Biochemist: The target is the WG repeat-containing protein from Candidatus Wildermuthbacteria, and the binder is a nanobody. Residues are numbered sequentially along each chain, not by an antibody scheme.
Target sequence: MSSELLAQYDSVDRFFDGFARVKKKDKEFHICPDGTPAYKERYDCVSPVFSPEGLAWVREAGQWFHIRRDGKPAYTERYDSVGPFFQGRALVRKGGSYFRITPDGKPVE
Starting nanobody: QVQLVESGGGLVQAGGSLRLSCVVSGSISYIASMGWYRQAPGKQRELVAAILTGDDPFYVDSVKGRFTISKDNAKKTVYLQMNSLKPEDTADYFCNLEIYNRGARSVWGQGTQVTVSS

The two are predicted to dock like this:
């Protein structure tokens, strides 16, 4: 891990399963073990970790959703709130309704 | 090792109130979610309330307006305030954390019994 690379970040969380959350200029994203960004996208907030399904919650422009390890949205839907994925499901809220989704954003019961 | 200890259960008359507490101890890398579940005899364990991202609470319809989930990060404690209790609320109540601690796992307390008499 290069100390010069880590110095560019406003904060660096502890690594978990090969990724760490960092803050830079009011944005959050993840870095690899060598200290370089894991992806080019930047978000207002991100989960410190990816779930075992390889998904992390994020917030951008007041909307919540999940991203893959490559930093791209896992689906096109956006929610008022989301939970983390656990055993293939995440609880989400939209329009006053709560329901669970699969990793591709499709509702289940 | 992560441990959850529930307290605050007991026997209460219908219409009464109880406040459940769940104290979290041990080394935790990341808490993915926090929730309260309940299980009546012979029934499956069911989610009652959870805290989602952004501290947004979720409640099942049968308790909405009567129960309030909250947390105190400084005390490492999750609460369930139960008001206007009904006999149908009688169950063992369990605190649950979903954590990422060398993999994803669900951690449960031993439960605290709530009995609501008519």
């Amino acid at each position: 891990m290069s100390s010069e690379l880590l110095a560019q970040y406003d904060s660096v969380d502890r690594f978990f399963d090969g990724f760490a959350r960092v803050k830079k200029k009011d944005k959050e994203f993840h870095i690899c073990p060598d200290g370089t960004p894991a992806y080019k996208e930047r978000y207002d907030c991100v989960s410190p970790v990816f779930s075992p399904e390889g998904l992390a919650w994020v917030r951008e422009a007041g909307q919540w959703f999940h991203i893959r390890r490559d930093g791209k949205p896992a689906y096109t839907e956006r929610y008022d709130s989301v939970g983390p994925f656990f055993q293939g499901r995440a609880l989400v809220r939209k329009g006053g309704s709560y329901f669970r989704i699969t990793p591709d954003g499709k509702p289940v019961e | 090792q992560v441990q959850l200890v529930e307290s605050g259960g007991g026997l209460v008359q219908a219409g009464g109130s109880l406040r459940l507490s769940c104290v979290v101890s041990g080394s935790i890398s990341y808490i993915a979610s926090m929730g309260w579940y309940r299980q009546a005899p012979g029934k499956q364990r069911e989610l009652v309330a959870a805290i989602l991202t952004g501290d947004d609470p979720f409640y099942v319809d049968s308790v909405k307006g009567r129960f309030t989930i909250s947390k105190d990060n400084a005390k490492k404690t999750v609460y369930l305030q139960m008001n206007s209790l009904k006999p149908e609320d009688t169950a063992d109540y369990f605190c649950n954390l979903e954590i990422y601690n060398r993999g994803a796992r669900s951690v449960w307390g031993q439960g605290t019994q709530v009995t609501v008499s008519s």
Structures and binding changes alike are computed here, and only experiments could confirm them. The first variant is E98D, in CDR3. How does it compare with the starting design, our first reference?

Structural biologist: Predicted affinity is essentially unchanged, so the reference stays as it is. E98 rests against the target's F86, and D98 does the same. The edit shortens the side chain but keeps its negative charge, which may be why so little changes.

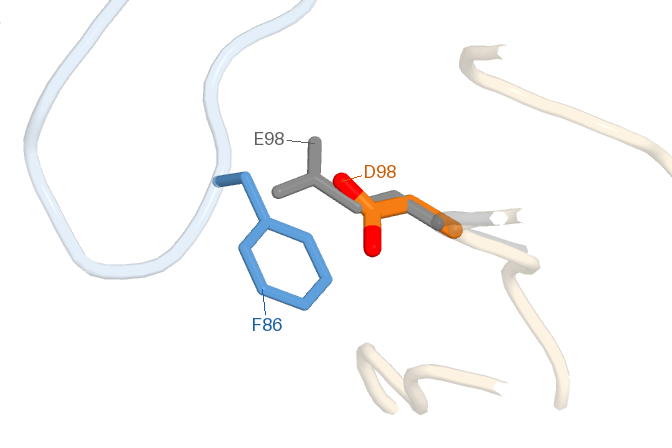
Close-up of E98D, with the old side chain in gray, the new one in orange and the target's F86 in blue. Only one of the repeated predictions is pictured each time, with dashes for its possible hydrogen bonds; the text follows the consensus of the predictions, so the two can differ.

Biochemist: Next is F58Q, in CDR2, tested on the same starting design. What happens when that aromatic ring becomes a polar amide?

Structural biologist: Predicted affinity decreases, and the reference is kept. F58 lies against L91 and Y98 of the target, whereas the model cannot place Q58 with confidence. A likely reason is that a polar side chain is a poor replacement for a hydrophobic one beside a leucine and a tyrosine.

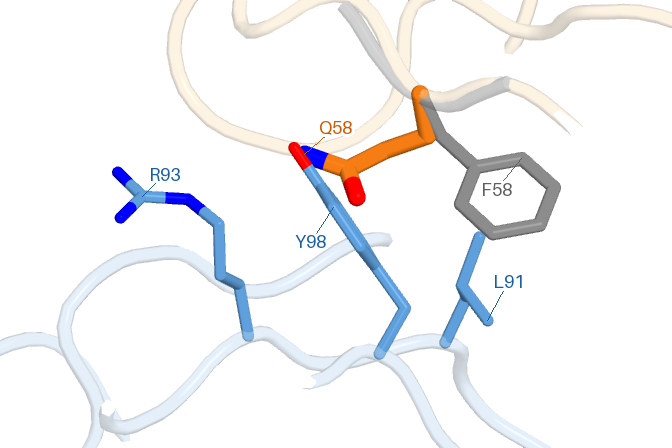
Close-up of F58Q, with the target's L91, R93 and Y98.

Biochemist: The third variant joins two edits, Y30H in CDR1 and D56S in CDR2. Where does that pair land?

Structural biologist: It lowers predicted affinity, so neither edit is carried forward. Y30 covers the target's P48 and V49, while H30 reaches only P48. D56 forms a salt bridge with the target's R93, which S56 replaces with a hydrogen bond. T53 of the binder also gains contact with V82. Losing the charge pairing could contribute, but the two edits were made together and their effects can't be separated.

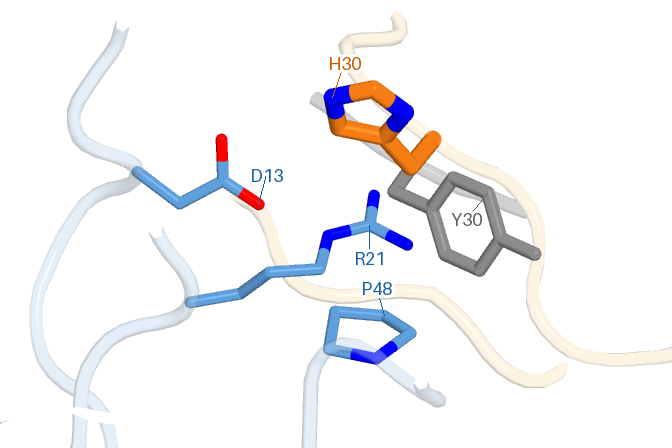
Close-up of Y30H, with the target's D13, R21 and P48.

Biochemist: Another pair, this time entirely within CDR2: T53S+P57I. What do the predictions say?

Structural biologist: There is no real change in predicted affinity, and the reference stands. T53 sits against the target's W57 and W64, and its side chain hydrogen-bonds to the backbone of V82. S53 keeps W57, now with a hydrogen bond to it, but gives up the other contacts. P57 has a backbone hydrogen bond to Y98, and I57 has no lasting contact. On contacts alone one might expect a loss, so they don't explain this result.

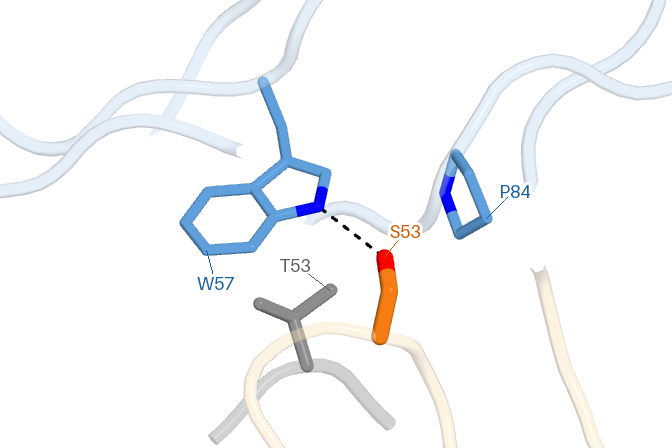
Close-up of T53S, with the target's W57 and P84.

Biochemist: Back to CDR1 for S29K, a small polar residue exchanged for a long, positively charged one. Does it matter?

Structural biologist: Hardly: predicted affinity stays level, and S29 remains in the reference. Serine and lysine both touch the target's F16, and T53 picks up contact with V82. The lysine has no charged partner among its listed contacts, which may be why its charge brings no visible benefit.

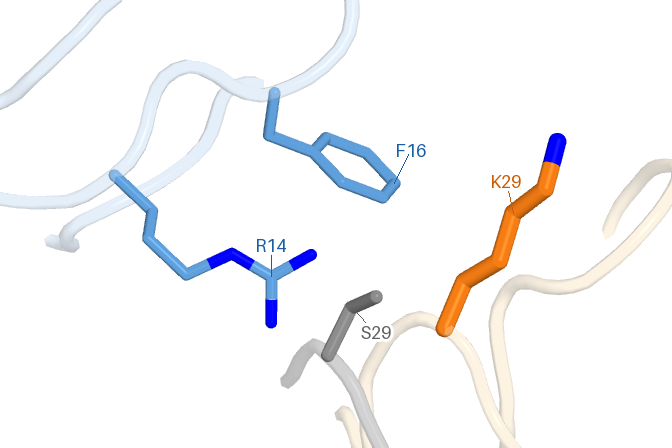
Close-up of S29K, with the target's R14 and F16.

Biochemist: The sixth variant is L52F+Y100P, one edit in CDR2 and one in CDR3. How does it fare?

Structural biologist: Predicted affinity decreases sharply, and both edits are dropped. L52 sits on the target's L91 and Y98. Y100 covers F16, V49, S51 and P52, and its side chain hydrogen-bonds to the backbone of F85. Neither F52 nor P100 is placed with confidence. Proline has no aromatic ring or hydroxyl to replace those of tyrosine, which probably hurts, though the share due to each edit is unknown.

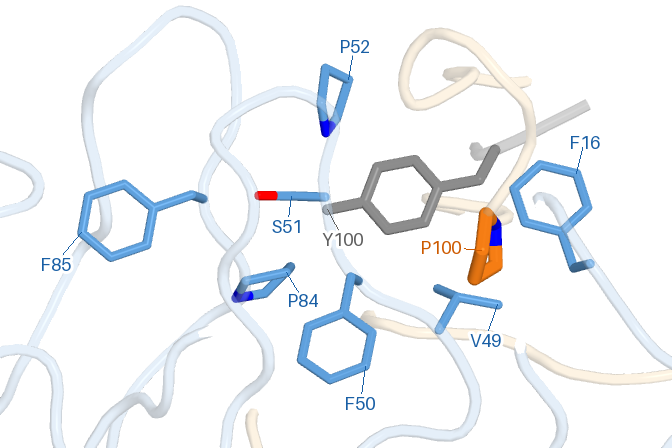
Close-up of Y100P, with the target's F16, V49, F50, S51, P52, P84 and F85.

Biochemist: Now A104F, also in CDR3, which puts a large aromatic ring where there was only a methyl group. What is the outcome?

Structural biologist: Predicted affinity increases, so F104 enters the reference. A104 touches only F86 of the target, while F104 spreads over V49, F50, S51 and P52. Y100 gives up its contacts with S51 and P52 and its hydrogen bond to the F85 backbone, while L52 gains S81 and V82. The larger hydrophobic surface at 104 probably outweighs what Y100 loses.

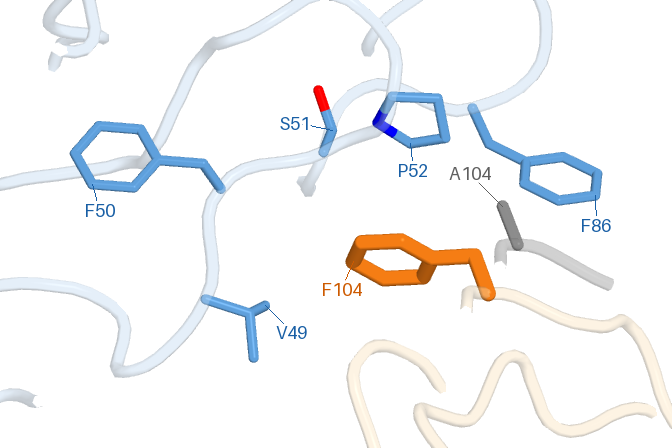
Close-up of A104F, with the target's V49, F50, S51, P52 and F86.

Biochemist: With F104 in place, the next variant is S29R+F58I, spanning CDR1 and CDR2. Does the pair help or hurt?

Structural biologist: It helps: predicted affinity increases, and both edits join the reference. S29 touches F16 and hydrogen-bonds to R14. R29 keeps F16 and adds a side-chain hydrogen bond to the F15 backbone, but its charge lies near the like charge of R14. I58 sits on R93 and Y98, where F58 had L91 and Y98. Isoleucine keeps position 58 hydrophobic, which plausibly suits this patch, but the gain belongs to the pair.

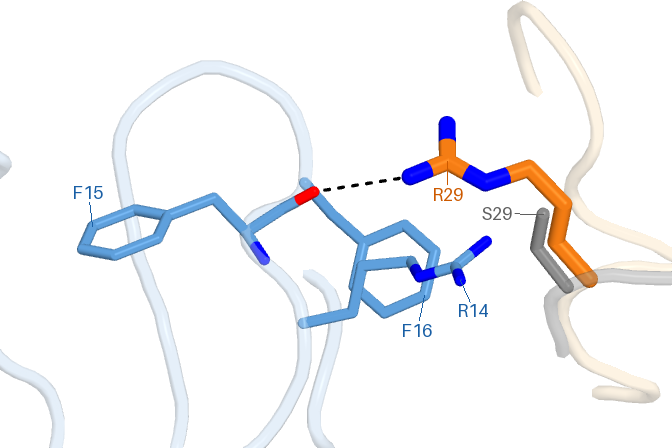
Close-up of S29R, with the target's R14, F15 and F16.

Biochemist: Position 29 comes up again in R29G+S106N, the second edit being in CDR3. What follows from removing the arginine side chain and enlarging the serine?

Structural biologist: Predicted affinity decreases, and the reference keeps R29 and S106. G29 only grazes R14, with the contacts to F15 and F16 gone. N106 remains against F86, as S106 was, and I58 gains L91. Glycine has no side chain with which to cover F16, a plausible source of the loss, though N106 can't be ruled out.

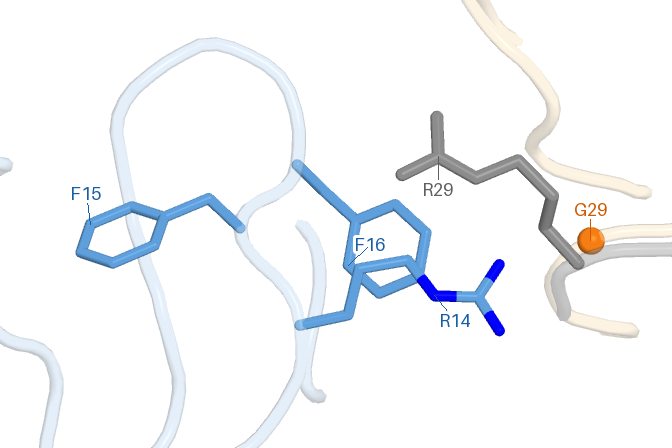
Close-up of R29G, with the target's R14, F15 and F16.

Biochemist: L52M is a single CDR2 edit, from one hydrophobic residue to another. Is it tolerated?

Structural biologist: No, predicted affinity falls by a large margin, and L52 stays. That is surprising from the contacts, because M52 still meets S81 and V82 and exchanges V92 for G83 and L91. Around it, S33 loses P84, L47 loses L91 and D56 loses a hydrogen bond to S81. These are modest shifts, and they don't fully account for so large a drop.

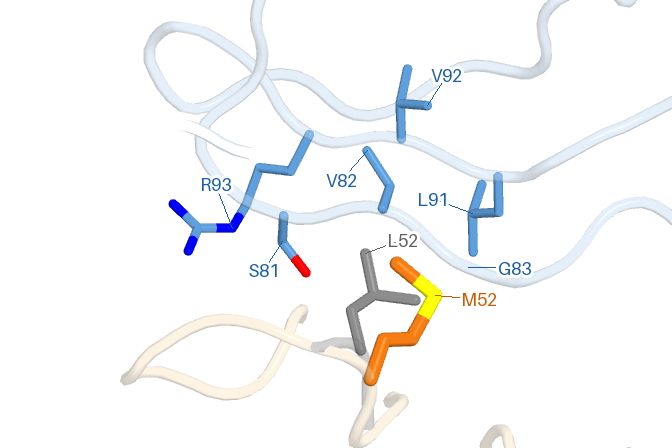
Close-up of L52M, with the target's S81, V82, G83, L91, V92 and R93.

Biochemist: The following variant is R29S+F104A, which returns two positions to their starting residues. What does that do?

Structural biologist: It causes a large decrease in predicted affinity, and the reference is unchanged. S29 just brushes R14, without R29's contacts to F15 and F16. F104 covers V49, S51, P52 and F86, of which A104 retains only F86. The lost hydrophobic surface at 104 is a likely contributor, but this variant alone can't divide the blame.

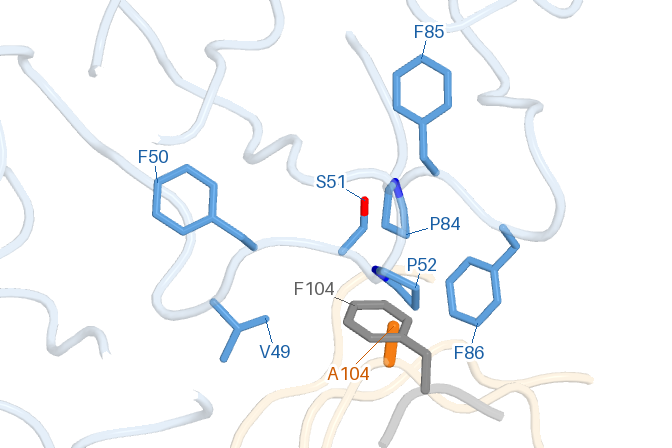
Close-up of F104A in the variant R29S+F104A, with the target's V49, F50, S51, P52, P84, F85 and F86.

Biochemist: T53M+F104S changes CDR2 and CDR3 together. How does this one compare with the reference?

Structural biologist: Far worse in predicted affinity, so neither edit is kept. T53 touches W57, W64 and V82 and hydrogen-bonds to the V82 backbone through both its side chain and its own backbone. M53 keeps only W57. S104 is left with F86 alone. R29 gains a salt bridge with D17, and Y100 regains S51 and P52, yet these don't rescue the variant. Small, polar serine probably covers the patch near 104 poorly, but M53 may share the cost.

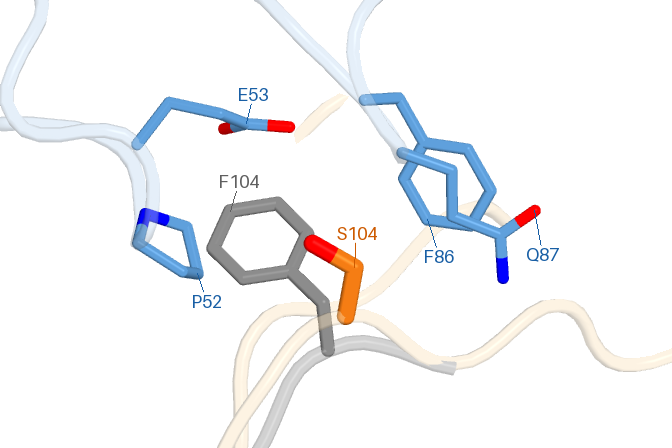
Close-up of F104S, with the target's P52, E53, F86 and Q87.

Biochemist: Y30N+S106D pairs a CDR1 edit with one in CDR3. What is predicted?

Structural biologist: Another large decrease in predicted affinity, with the reference left alone. Y30 lies on F16, P48 and V49, and S106 on F86. Neither N30 nor D106 gets a confident position. Asparagine lacks the aromatic ring that covers those hydrophobic residues, which may well matter, but D106 also puts a charge beside F86, and the two effects remain tangled.

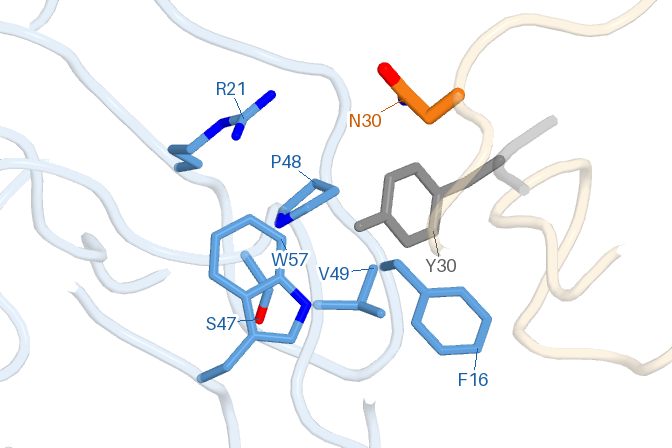
Close-up of Y30N, with the target's F16, R21, S47, P48, V49 and W57.

Biochemist: Position 98 returns with E98K, which reverses the charge in CDR3. What is the result this time?

Structural biologist: Predicted affinity increases, and K98 becomes part of the reference. The listed contact is the same before and after: each side chain rests on F86. The contacts therefore don't explain the gain. Since E98D kept the charge and made no difference, the change of charge may be what counts, though no charged partner on the target is seen.

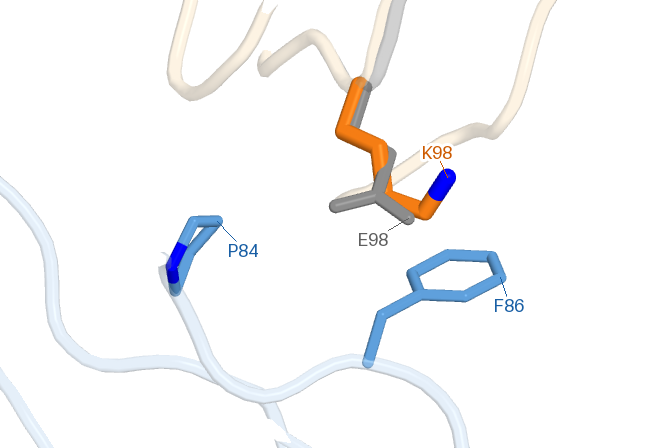
Close-up of E98K, with the target's P84 and F86.

Biochemist: With K98 included, R105Y swaps a charged CDR3 residue for an aromatic one. Any effect?

Structural biologist: Essentially none in predicted affinity, so R105 remains. Both R105 and Y105 only skim F86. Nearby, F104 gains P84 and loses V49. An edge position with so little contact probably has little to give or lose.

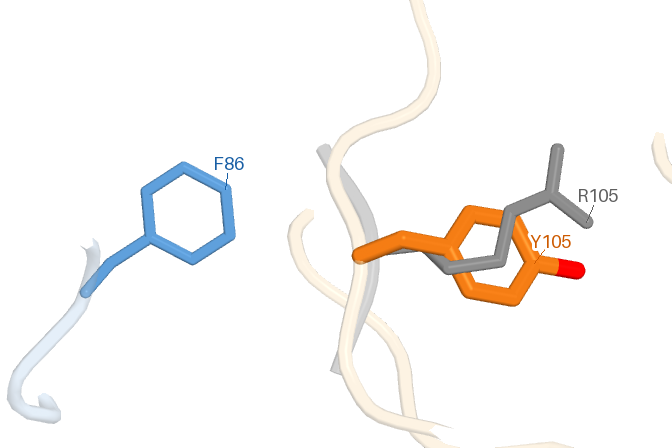
Close-up of R105Y, with the target's F86.

Biochemist: R29V takes away the charge in CDR1 but leaves a hydrophobic side chain. Does the design need that arginine?

Structural biologist: Apparently not, as predicted affinity holds steady, although R29 stays in the reference. V29 loses the hydrogen bond to the F15 backbone but sits on both R14 and F16. Keeping F16 covered while removing the like charge near R14 may balance the lost hydrogen bond.

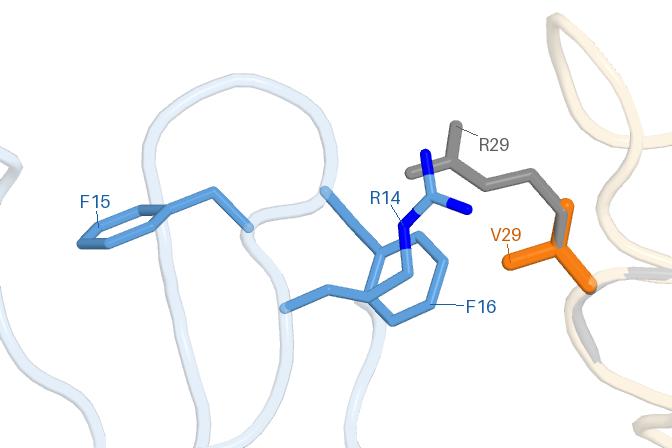
Close-up of R29V, with the target's R14, F15 and F16.

Biochemist: What about N101G, in CDR3, where a side chain is removed altogether?

Structural biologist: Predicted affinity is about the same, and N101 is retained. Neither N101 nor G101 has a lasting contact with the target, which fits the flat result. F104 shifts a little, gaining P84 and losing V49 and S51.

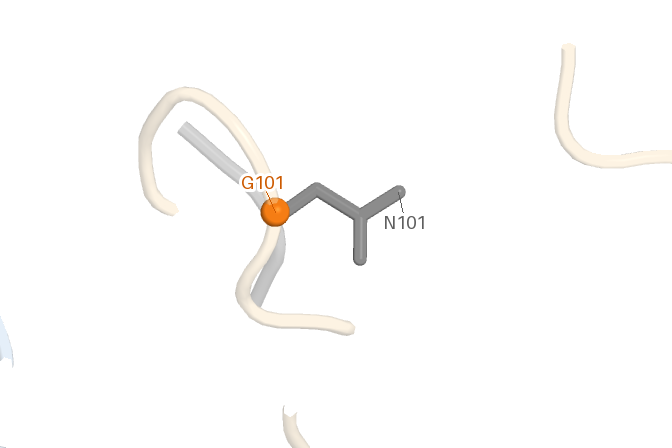
Close-up of N101G, with no target residue close enough to be drawn.

Biochemist: Y100F removes just the hydroxyl from the CDR3 tyrosine. Is that group needed?

Structural biologist: It seems dispensable: predicted affinity barely moves, and the reference keeps Y100. The tyrosine touches F16 and V49 and hydrogen-bonds to D17. F100 loses that bond but keeps F16 and V49 and lies against D17. The aromatic ring, present in both, probably does most of the work.

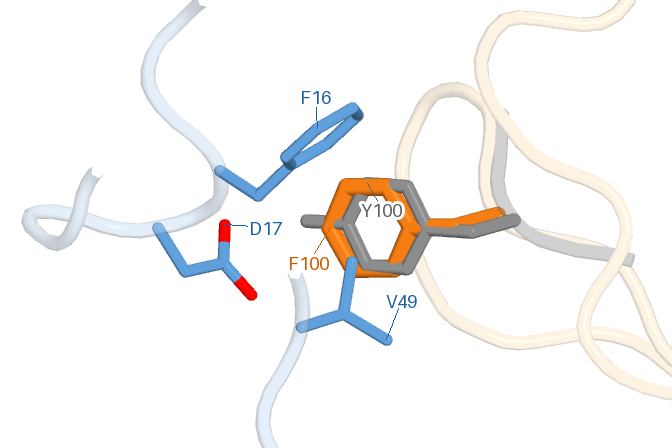
Close-up of Y100F, with the target's F16, D17 and V49.

Biochemist: The last variant is F104A by itself, on the current reference. What does it show?

Structural biologist: A large decrease in predicted affinity, this time from a single edit. A104 keeps P52 and F86 but loses V49 and S51. Y100 recovers S51, P52 and its hydrogen bond to the F85 backbone, while giving up the one to D17. Those recoveries evidently don't compensate, presumably because alanine offers much less hydrophobic surface.

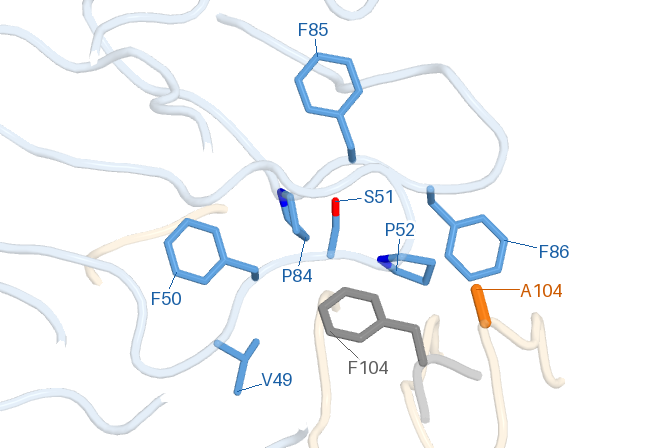
Close-up of F104A as a single edit, with the target's V49, F50, S51, P52, P84, F85 and F86.

Biochemist: Which design, then, finishes as the best?

Structural biologist: The one carrying S29R, F58I, E98K and A104F, whose predicted affinity is far higher than the starting design's.
Final nanobody: QVQLVESGGGLVQAGGSLRLSCVVSGSIRYIASMGWYRQAPGKQRELVAAILTGDDPIYVDSVKGRFTISKDNAKKTVYLQMNSLKPEDTADYFCNLKIYNRGFRSVWGQGTQVTVSS

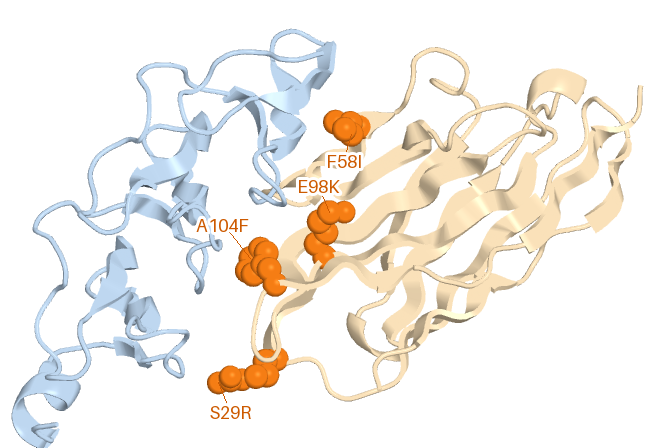
The whole final complex, with the target in pale blue, the binder in pale orange and the side chains that differ from the start as orange spheres.

Biochemist: What does this target want from a binder?

Structural biologist: The predictions favor a large aromatic side chain at 104, over the target's V49, S51, P52 and F86. This is the best-supported lesson, since A104F helps and F104A alone costs a great deal. Position 100 also favors an aromatic ring, with or without the hydroxyl; proline there appeared only in a failing pair.

In CDR2, leucine is favored at 52, against S81, V82 and V92, and even methionine is costly. Position 58 favors a hydrophobic residue near R93 and Y98: glutamine alone does harm, while isoleucine came in with a helpful partner. T53, between W57, W64 and V82, tolerates serine in a neutral pair, and methionine appeared only in a poor one. D56 pairs with R93 and is worth keeping, though its one replacement was tested alongside Y30H.

In CDR1, tyrosine at 30 looks suited to P48 and V49, but both replacements came with other edits. Position 29 accepts arginine or valine about equally, so covering F16 may matter more than charge. At 98, lysine is favored over glutamate for reasons the contacts don't reveal. S106, beside F86, is best left alone, as both its replacements sat in losing pairs, while 101 and 105 look free to vary.

The things to avoid are a small residue at 104, a polar one at 58 and any casual swap at 52.